# Reading the interface of a minibinder against HRI1

The target, protein HRI1 from Pyricularia (possibly one domain of it): MGSISIRKYIRWPPAPAAEPTSTMVLTSPGRRFVDLRVMLPLPSNHEEGGVSHLPVSSVDWAIAGTSESGIRKGADGEDISHSKWTHWIDSRTQLDPVDLVADEGDMFPQLDGTTLEKGRMLNPEVGVEADYEELWDDGEPTPGALGEDGQARPLVGGAARCIVMQMEDQNLRARGSVVLLGQYCQGFVRIGDEIAAQRWEWQLGRGWAMTIKIGELALPCLEIIRQATNKAADQELQFGQQLWKLKESVP

The starting binder, 63 residues long: LNVEVDDEILDKFVDYYLDHGDRLSEEDYDEFFEQNPDLTPDTKEYFRIQVKGYGRFPDLYLQ

In silico complex, binder last:
């Protein structure tokens, strides 16, 4: 099952917790993710489906890649849930095919159903590695046929729809990933040093709307959303000069 | 949840939801259910799932 993860805060001890961003991570059942973190506040007219075209400087961090989960032993031999996120596309650094970048963290389920992540990573405000804590509100994607009219109906089987498509062109130093998962879709693309990202939300009573648009590069999120509405995803999608390939599909 | 919901009442519920700013309090639900007394408990639960699952995430865009 995939997950929708909303960050409630980040904390760099001993500093207090804060949430300066709108952070959503979509993780497919196959553990492919798009993590989009956008600086707040957003324009006030955002709610009515108007597209706020934000500059690239609004991106705190965008990442696409794969995740792994497991158990590690703590200092006293106790089992600690541990996750690793391998970056394939990263807004903060150009990734060479042979250089793997990953984040890791210990994961602590909380009594209220949130998950506390603890680890070390580069703090971009000070330029050094530091201990961090992130609190996540994780949810399951909601199953149902999502109509273009903004109405949802139960489907036989009850699984949430998922489509993952990716694009790579080594000659252009280009990588892109789009994850559609239930009522959300996020896309992220980097070509050379240029990036773009999109977040789409299905809204009850209104249908699909783009809620965040960043940068100028094209992304096929709408085309993928339309495939999710109609049936099986195409194996390939030619989108301008970009060739996108299906990596995962859950009907 | 496998519930068949009549299109007319589904449209009515969605219009009510939109008229209330894309968010329903418990009082809002109580009012709608009083105005539509023939709704089954499963249909009422389906409407709540619709708002919870497919509504907006209000905290996603607030600090």
């Amino acid at each position: 099952m995939g997950s929708i993860s909303i960050r409630k805060y980040i904390r760099w001890p001993p500093a207090p917790a804060a949430e300066p961003t709108s952070t959503m991570v979509l993780t497919s059942p196959g553990r492919r993710f798009v993590d989009l973190r956008v600086m707040l506040p957003l324009p006030s007219n955002h709610e009515e489906g108007g597209v706020s075209h934000l500059p690239v400087s609004s991106v705190d961090w965008a990442i696409a890649g794969t995740s792994e989960s497991g158990i590690r032993k703590g200092a006293d031999g106790e089992d600690i849930s541990h996750s690793k996120w391998t970056h394939w596309i990263d807004s903060r650094t150009q990734l060479d095919p042979v250089d793997l970048v990953a984040d890791e963290g210990d994961m602590f389920p909380q009594l209220d159903g949130t998950t506390l992540e603890k680890g070390r990573m580069l703090n971009p405000e000070v330029g050094v590695e530091a201990d961090y804590e992130e609190l996540w509100d994780d949810g399951e994607p909601t199953p149902g046929a999502l109509g273009e009219d903004g109405q949802a109906r139960p489907l036989v089987g009850g699984a949430a729809r998922c489509i993952v498509m990716q694009m790579e062109d080594q000659n252009l130093r280009a990588r892109g990933s789009v994850v559609l998962l239930g009522q959300y879709c996020q896309g992220f693309v980097r070509i050379g040093d240029e990036i773009a990202a999109q977040r789409w939300e299905w809204q009850l009573g209104r249908g699909w709307a783009m809620t965040i648009k960043i940068g100028e590069l094209a992304l096929p999120c709408l085309e993928i959303i339309r495939q999710a509405t109609n049936k099986a995803a195409d194996q390939e999608l030619q989108f301008g000069q970009q060739l996108w390939k299906l990596k995962e599909s859950v009907p | 949840l496998n519930v068949e919901v009549d299109d007319e009442i589904l449209d009515k519920f969605v219009d009510y939801y939109l008229d209330h700013g894309d968010r329903l309090s418990e009082e809002d639900y109580d009012e709608f259910f009083e105005q539509n007394p023939d709704l089954t408990p499963d249909t009422k639960e389906y409407f709540r799932i619709q708002v919870k699952g497919y509504g907006r995430f209000p905290d996603l865009y607030l600090q």

The target site includes a stretch from Thr142 to Pro154, another from Arg199 to Arg206, and strand residues such as Ile6, Lys8, Met24 and Tyr184. The binder meets it with helix 1, helix 3 and its C-terminal loop. All structures and binding outcomes here are computed rather than measured.

Each candidate makes one replacement in the incumbent, the best binder so far, and is compared with it.

## Leucine 10 to tyrosine

Binder Leu10, in helix 1, only grazes target Gln151, Ala152 and Arg153. Is tyrosine predicted to improve on the incumbent?

Prediction: Yes, an improvement, and it is carried forward. Tyr10 rests against target Gln151 and Ala152 and hydrogen-bonds to the Ala152 backbone. Its longer reach and hydroxyl probably suit this exposed strand.

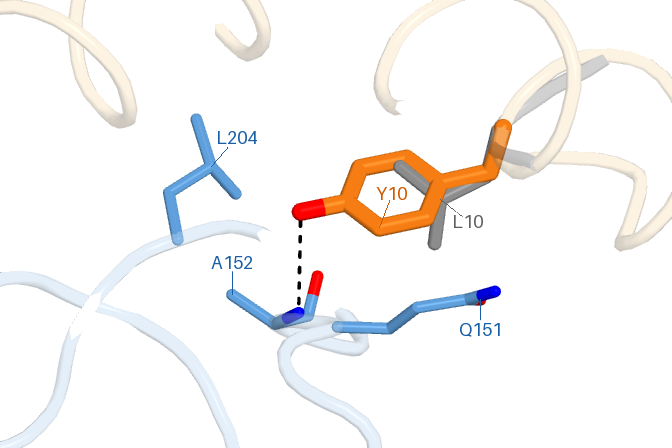
Leucine 10 (gray) to tyrosine (orange) with target Gln151, Ala152 and Leu204 (blue), the old binder overlaid on the new pose. In every panel, a dashed line is a polar contact in that particular model; only those that persist from model to model count as bonds in the text.

## Valine 3 to leucine

Binder Val3, in the N-terminal loop, touches target Pro154. Does leucine compromise recognition?

Prediction: Yes, severely. No reliable binding arrangement emerges, perhaps because the longer side chain fits poorly against the proline.

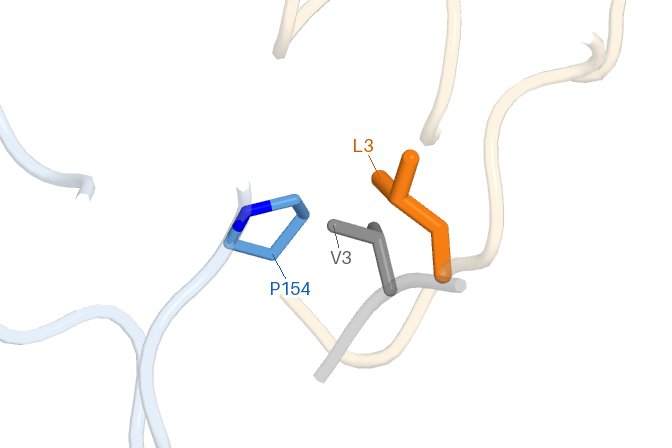
Valine 3 to leucine, beside target Pro154.

## Tyrosine 61 to arginine

In the C-terminal loop, binder Tyr61 contacts target Ser22, Leu42, Glu201 and Ile212, and hydrogen-bonds to Arg199, Glu201 and Thr211. How would binding shift with arginine?

Prediction: It would likely weaken. Arg61 forms a salt bridge with target Glu201, but this apparently cannot repay the lost ring packing and hydrogen bonds. Nearby binder residues lose contacts too.

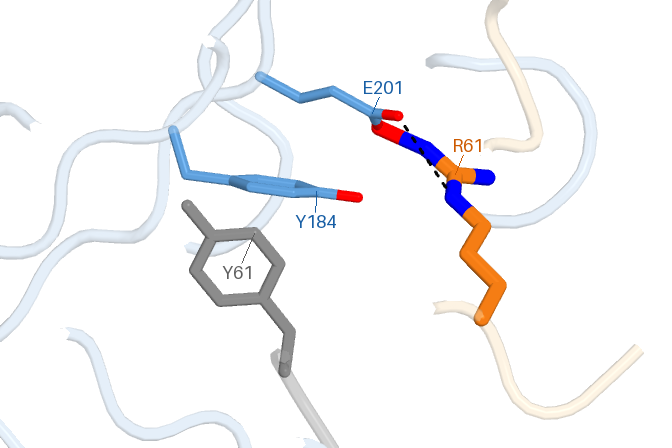
Tyrosine 61 to arginine with target Tyr184 and Glu201, the old binder overlaid on the new pose.

## Asparagine 2 to serine

Binder Asn2, in the N-terminal loop, has no lasting target contact. Where does the serine candidate belong: stronger binder, weaker binder or no change?

Prediction: A much weaker binder, with no dependable placement on the target. The contacts do not explain this.

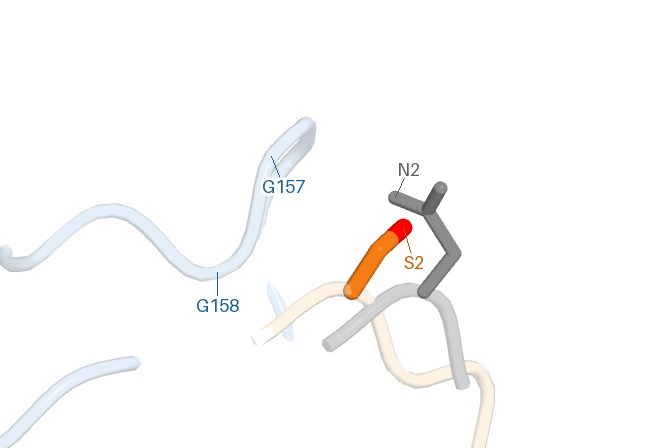
Asparagine 2 to serine, near target Gly157 and Gly158.

## Tyrosine 61 to serine

Binder Tyr61 still holds its network around target Glu201. Serine here: keep or toss?

Prediction: Toss; binding worsens. Ser61 makes no persistent contact, the binder shifts, and its Asp59 loses a salt bridge to target Lys8. As with arginine, a polar group without the ring seems insufficient.

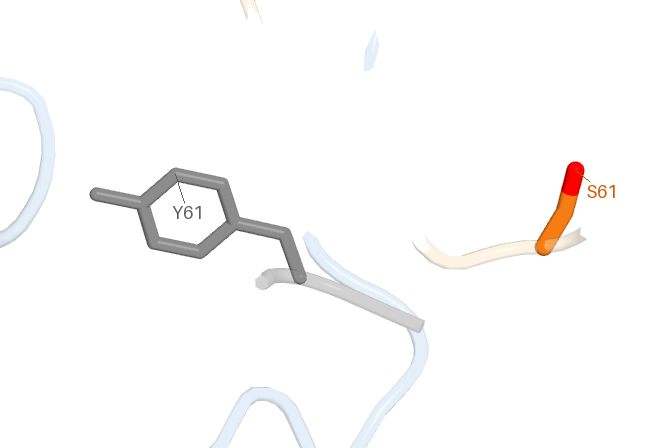
Tyrosine 61 to serine, the old binder overlaid on the new pose, with no target residue close enough to draw.

## Tyrosine 46 to aspartate

Binder Tyr46, in helix 3, lies against target Ala152 and Pro154 and hydrogen-bonds to the Ala152 backbone. Is aspartate expected to be an improvement?

Prediction: No, a large step backward. The complex becomes uncertain. A short, charged side chain probably cannot cover this nonpolar patch.

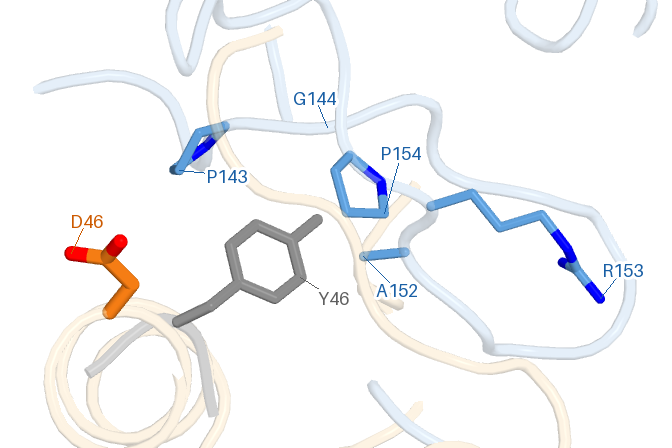
Tyrosine 46 to aspartate, overlaid on the earlier pose near target Ala152, Arg153 and Pro154.

## Leucine 1 to alanine

At the binder's N-terminus, Leu1 shares a backbone-to-backbone hydrogen bond with target Gly158. Does alanine compromise recognition?

Prediction: Yes, badly, leaving no convincing bound arrangement. Alanine could make the same backbone bond, so that contact offers no explanation.

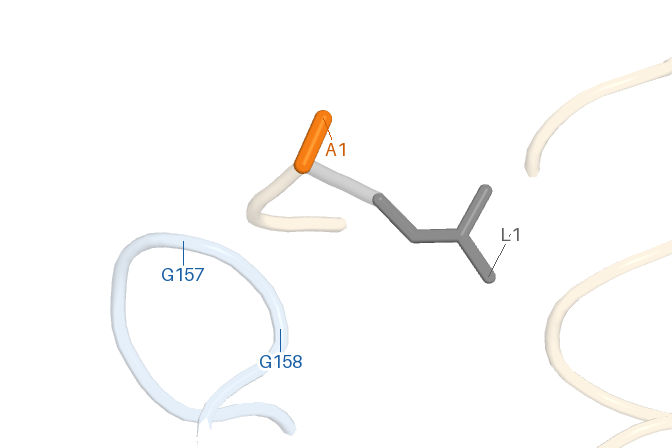
Leucine 1 to alanine, overlaid on the earlier pose near target Gly157 and Gly158.

## Phenylalanine 57 to asparagine

Binder Phe57, in the C-terminal loop, touches target Ile4, Ile6, Asp137 and Tyr184. How would binding shift with asparagine?

Prediction: It would probably strengthen, and this candidate becomes the incumbent. Asn57 retains only target Ile6, binder Asp59 approaches the similarly charged target Asp137, and binder Gln63 loses a hydrogen bond. These changes do not explain the gain, though asparagine may suit the loop's shape.

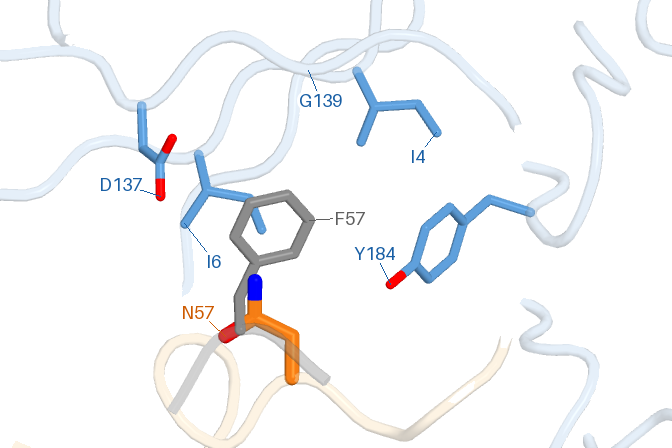
Phenylalanine 57 to asparagine, among target Ile4, Ile6, Asp137 and Tyr184.

## Glutamine 50 to arginine

Binder Gln50, in helix 3, brushes target Ala152, Pro154 and Leu204. Does arginine give a stronger binder, a weaker binder or no change?

Prediction: A far weaker binder that cannot be placed reliably. A long, charged side chain may be hard to accommodate among these nonpolar residues.

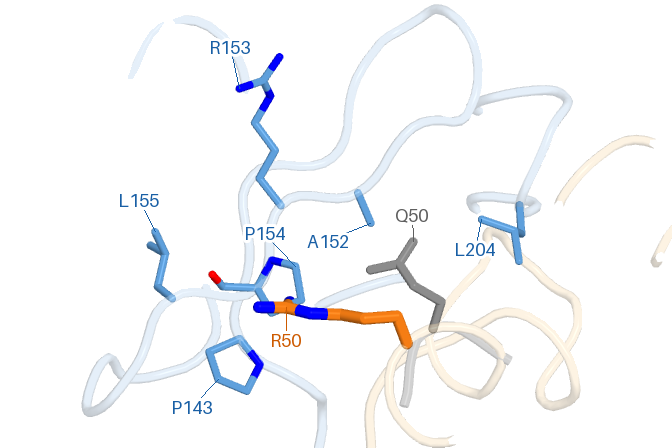
Glutamine 50 to arginine, overlaid on the earlier pose near target Ala152, Pro154 and Leu204.

## Aspartate 11 to lysine

Binder Asp11, in helix 1, hydrogen-bonds to target Gln151. Lysine here: keep or toss?

Prediction: Keep; binding improves, giving a new incumbent. Lys11 has no stable target partner, but binder Tyr54 gains contact with target Pro154 and a backbone hydrogen bond to Gln183. The benefit may be indirect, through how the binder settles.

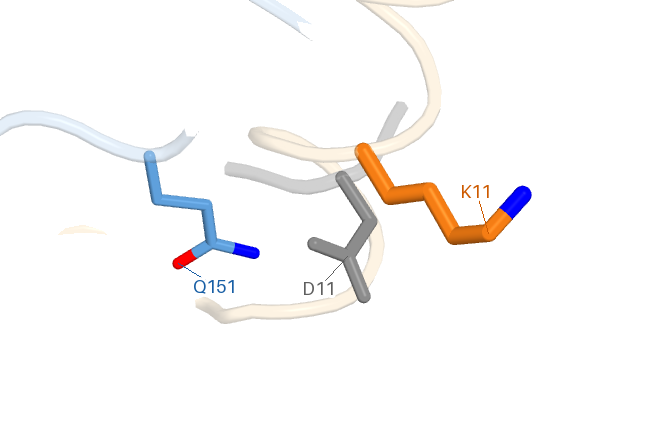
Aspartate 11 to lysine, beside target Gln151.

## Leucine 60 to tryptophan

In the C-terminal loop, binder Leu60 nestles against target Ile6, Met24 and Tyr184, its backbone hydrogen-bonding to Ser22. Would tryptophan improve on the incumbent?

Prediction: No, a large step backward. Trp60 touches target Ile4, Ile6 and Tyr184 but loses Met24 and Ser22. Binder Gln50 and Tyr54 lose hydrogen bonds, although Asp7 gains a salt bridge to target Arg153. The bulky ring probably disturbs the wider fit.

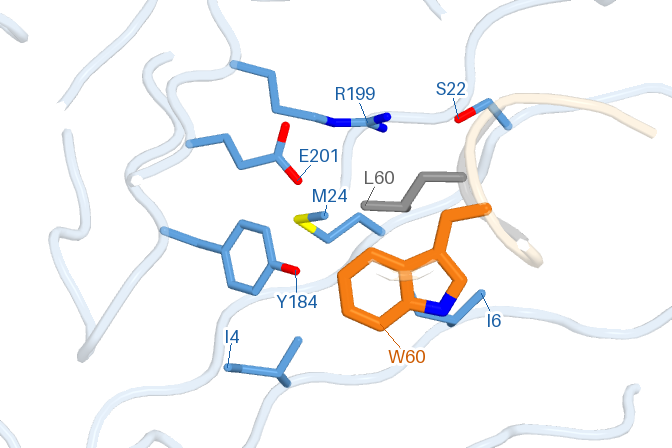
Leucine 60 to tryptophan, among target Ile4, Ile6, Ser22, Met24 and Tyr184.

## Arginine 56 to valine

Binder Arg56, in the C-terminal loop, forms a salt bridge with target Glu201, hydrogen-bonds to the His46 backbone and touches Gln203, close to the positive Arg206. Does valine compromise recognition?

Prediction: Yes, severely. No trustworthy complex emerges, plausibly because valine has neither the reach nor the charge to engage target Glu201.

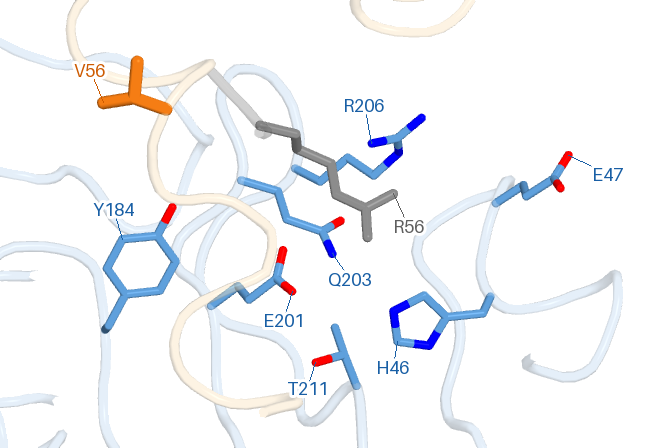
Arginine 56 to valine, overlaid on the earlier pose near target His46, Glu201, Gln203 and Arg206.

## Arginine 56 to histidine

Binder Arg56 still links target His46, Glu201 and Gln203. How would binding shift with histidine?

Prediction: It would likely weaken greatly. His56 holds no lasting contact, and binder residues 60 to 62 change or lose partners. Histidine is shorter and mostly neutral, so the likely reason matches that for valine.

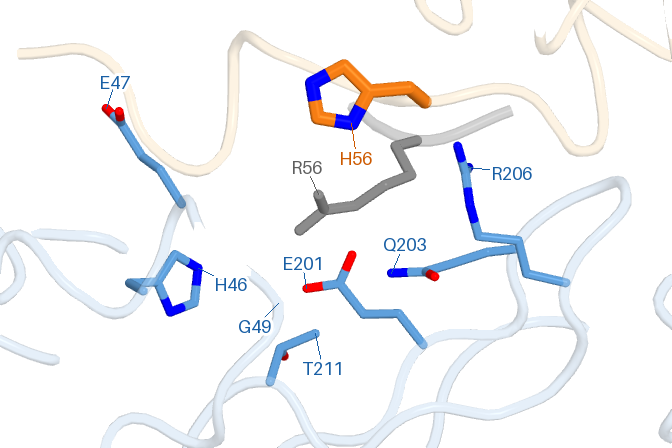
Arginine 56 to histidine, near target His46, Glu47, Glu201 and Gln203.

## Tyrosine 17 to leucine

Binder Tyr17, in helix 1, leans on target Leu204. Which bin fits leucine: stronger binder, weaker binder or no change?

Prediction: A much weaker binder, with its placement uncertain. Hydrophobicity alone seems insufficient, and the ring's broad face may matter.

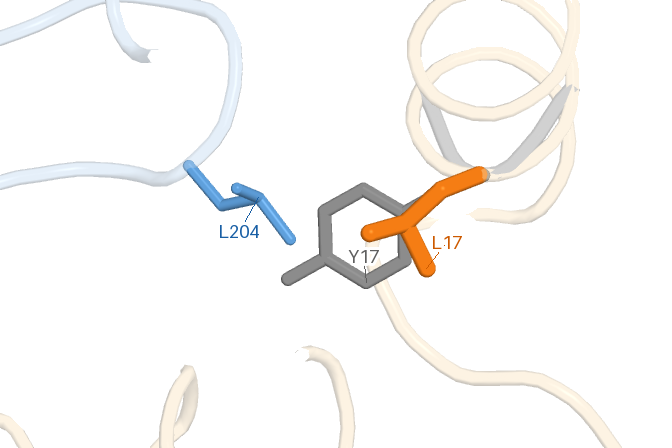
Tyrosine 17 to leucine, overlaid on the earlier pose beside target Leu204.

## Leucine 18 to aspartate

Binder Leu18, in helix 1, sits against target Gly205 and Arg206. Aspartate here: keep or toss?

Prediction: Toss; binding worsens sharply, with no well-defined docking. Although aspartate could in principle pair with target Arg206, nonpolar packing or leucine's support of the helix probably matters more.

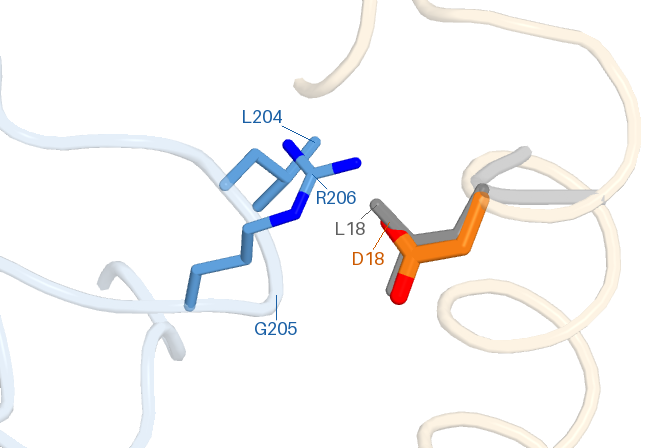
Leucine 18 to aspartate, overlaid on the earlier pose near target Leu204, Gly205 and Arg206.

## Tyrosine 54 to leucine

Binder Tyr54, in helix 3, contacts target Thr142, Leu146, Ala152 and Pro154. It hydrogen-bonds to the target's Pro143 backbone and, through its own backbone, to Gln183. Is leucine predicted to be an improvement?

Prediction: No, a large step backward. The binder shifts, and Leu54 meets target Gln183, Trp202 and Leu204. New contacts form elsewhere, but binder Gln50, Gly53 and Arg56 lose their previous hydrogen bonds. Tyrosine's ring and hydroxyl probably hold helix 3 in position.

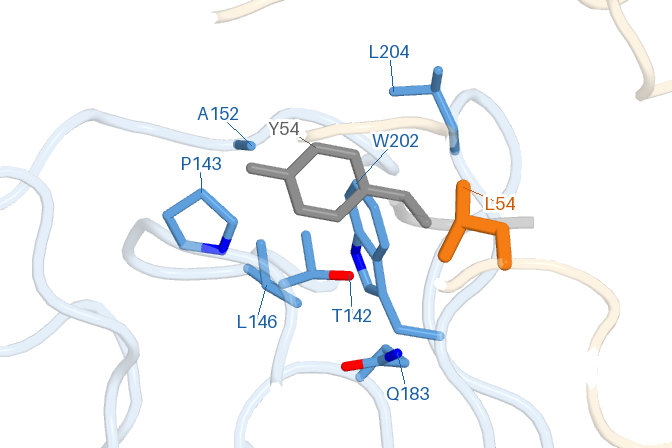
Tyrosine 54 to leucine, among target Thr142, Pro143, Leu146, Gln183 and Trp202.

## What this target wants from a binder

The best design overall: LNVEVDDEIYKKFVDYYLDHGDRLSEEDYDEFFEQNPDLTPDTKEYFRIQVKGYGRNPDLYLQ

It combines leucine 10 to tyrosine, phenylalanine 57 to asparagine and aspartate 11 to lysine. Its complex is modelled with confidence, and its predicted binding is far better than the starting binder's.

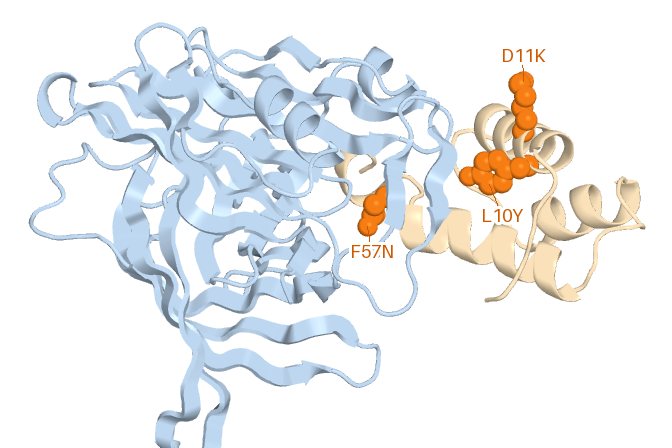
The final complex, with the target pale blue, the binder pale orange and side chains that differ from the start as orange spheres.

The predictions favor tyrosines at binder positions 10, 46 and 54, where rings cover the surface around target Ala152 and Pro154 and hydroxyls can reach target backbone. Against target Leu204 to Arg206, they favor an aromatic residue at binder position 17 and a nonpolar one at 18.

In the binder's C-terminal loop, they favor a long, positive Arg56 for target Glu201, a moderately sized hydrophobic Leu60, and Tyr61, although its partners change to target His46 and Glu47 in the final model. Binder Asn57 and Lys11 are preferred despite making less direct contact than the residues they replace.

The predictions argue against removing the interface tyrosine rings, adding bulk at binder positions 3, 50 or 60, and putting aspartate at 18 or 46. The binder's N-terminus also calls for caution, since modest replacements there fare poorly for reasons the contacts leave unclear.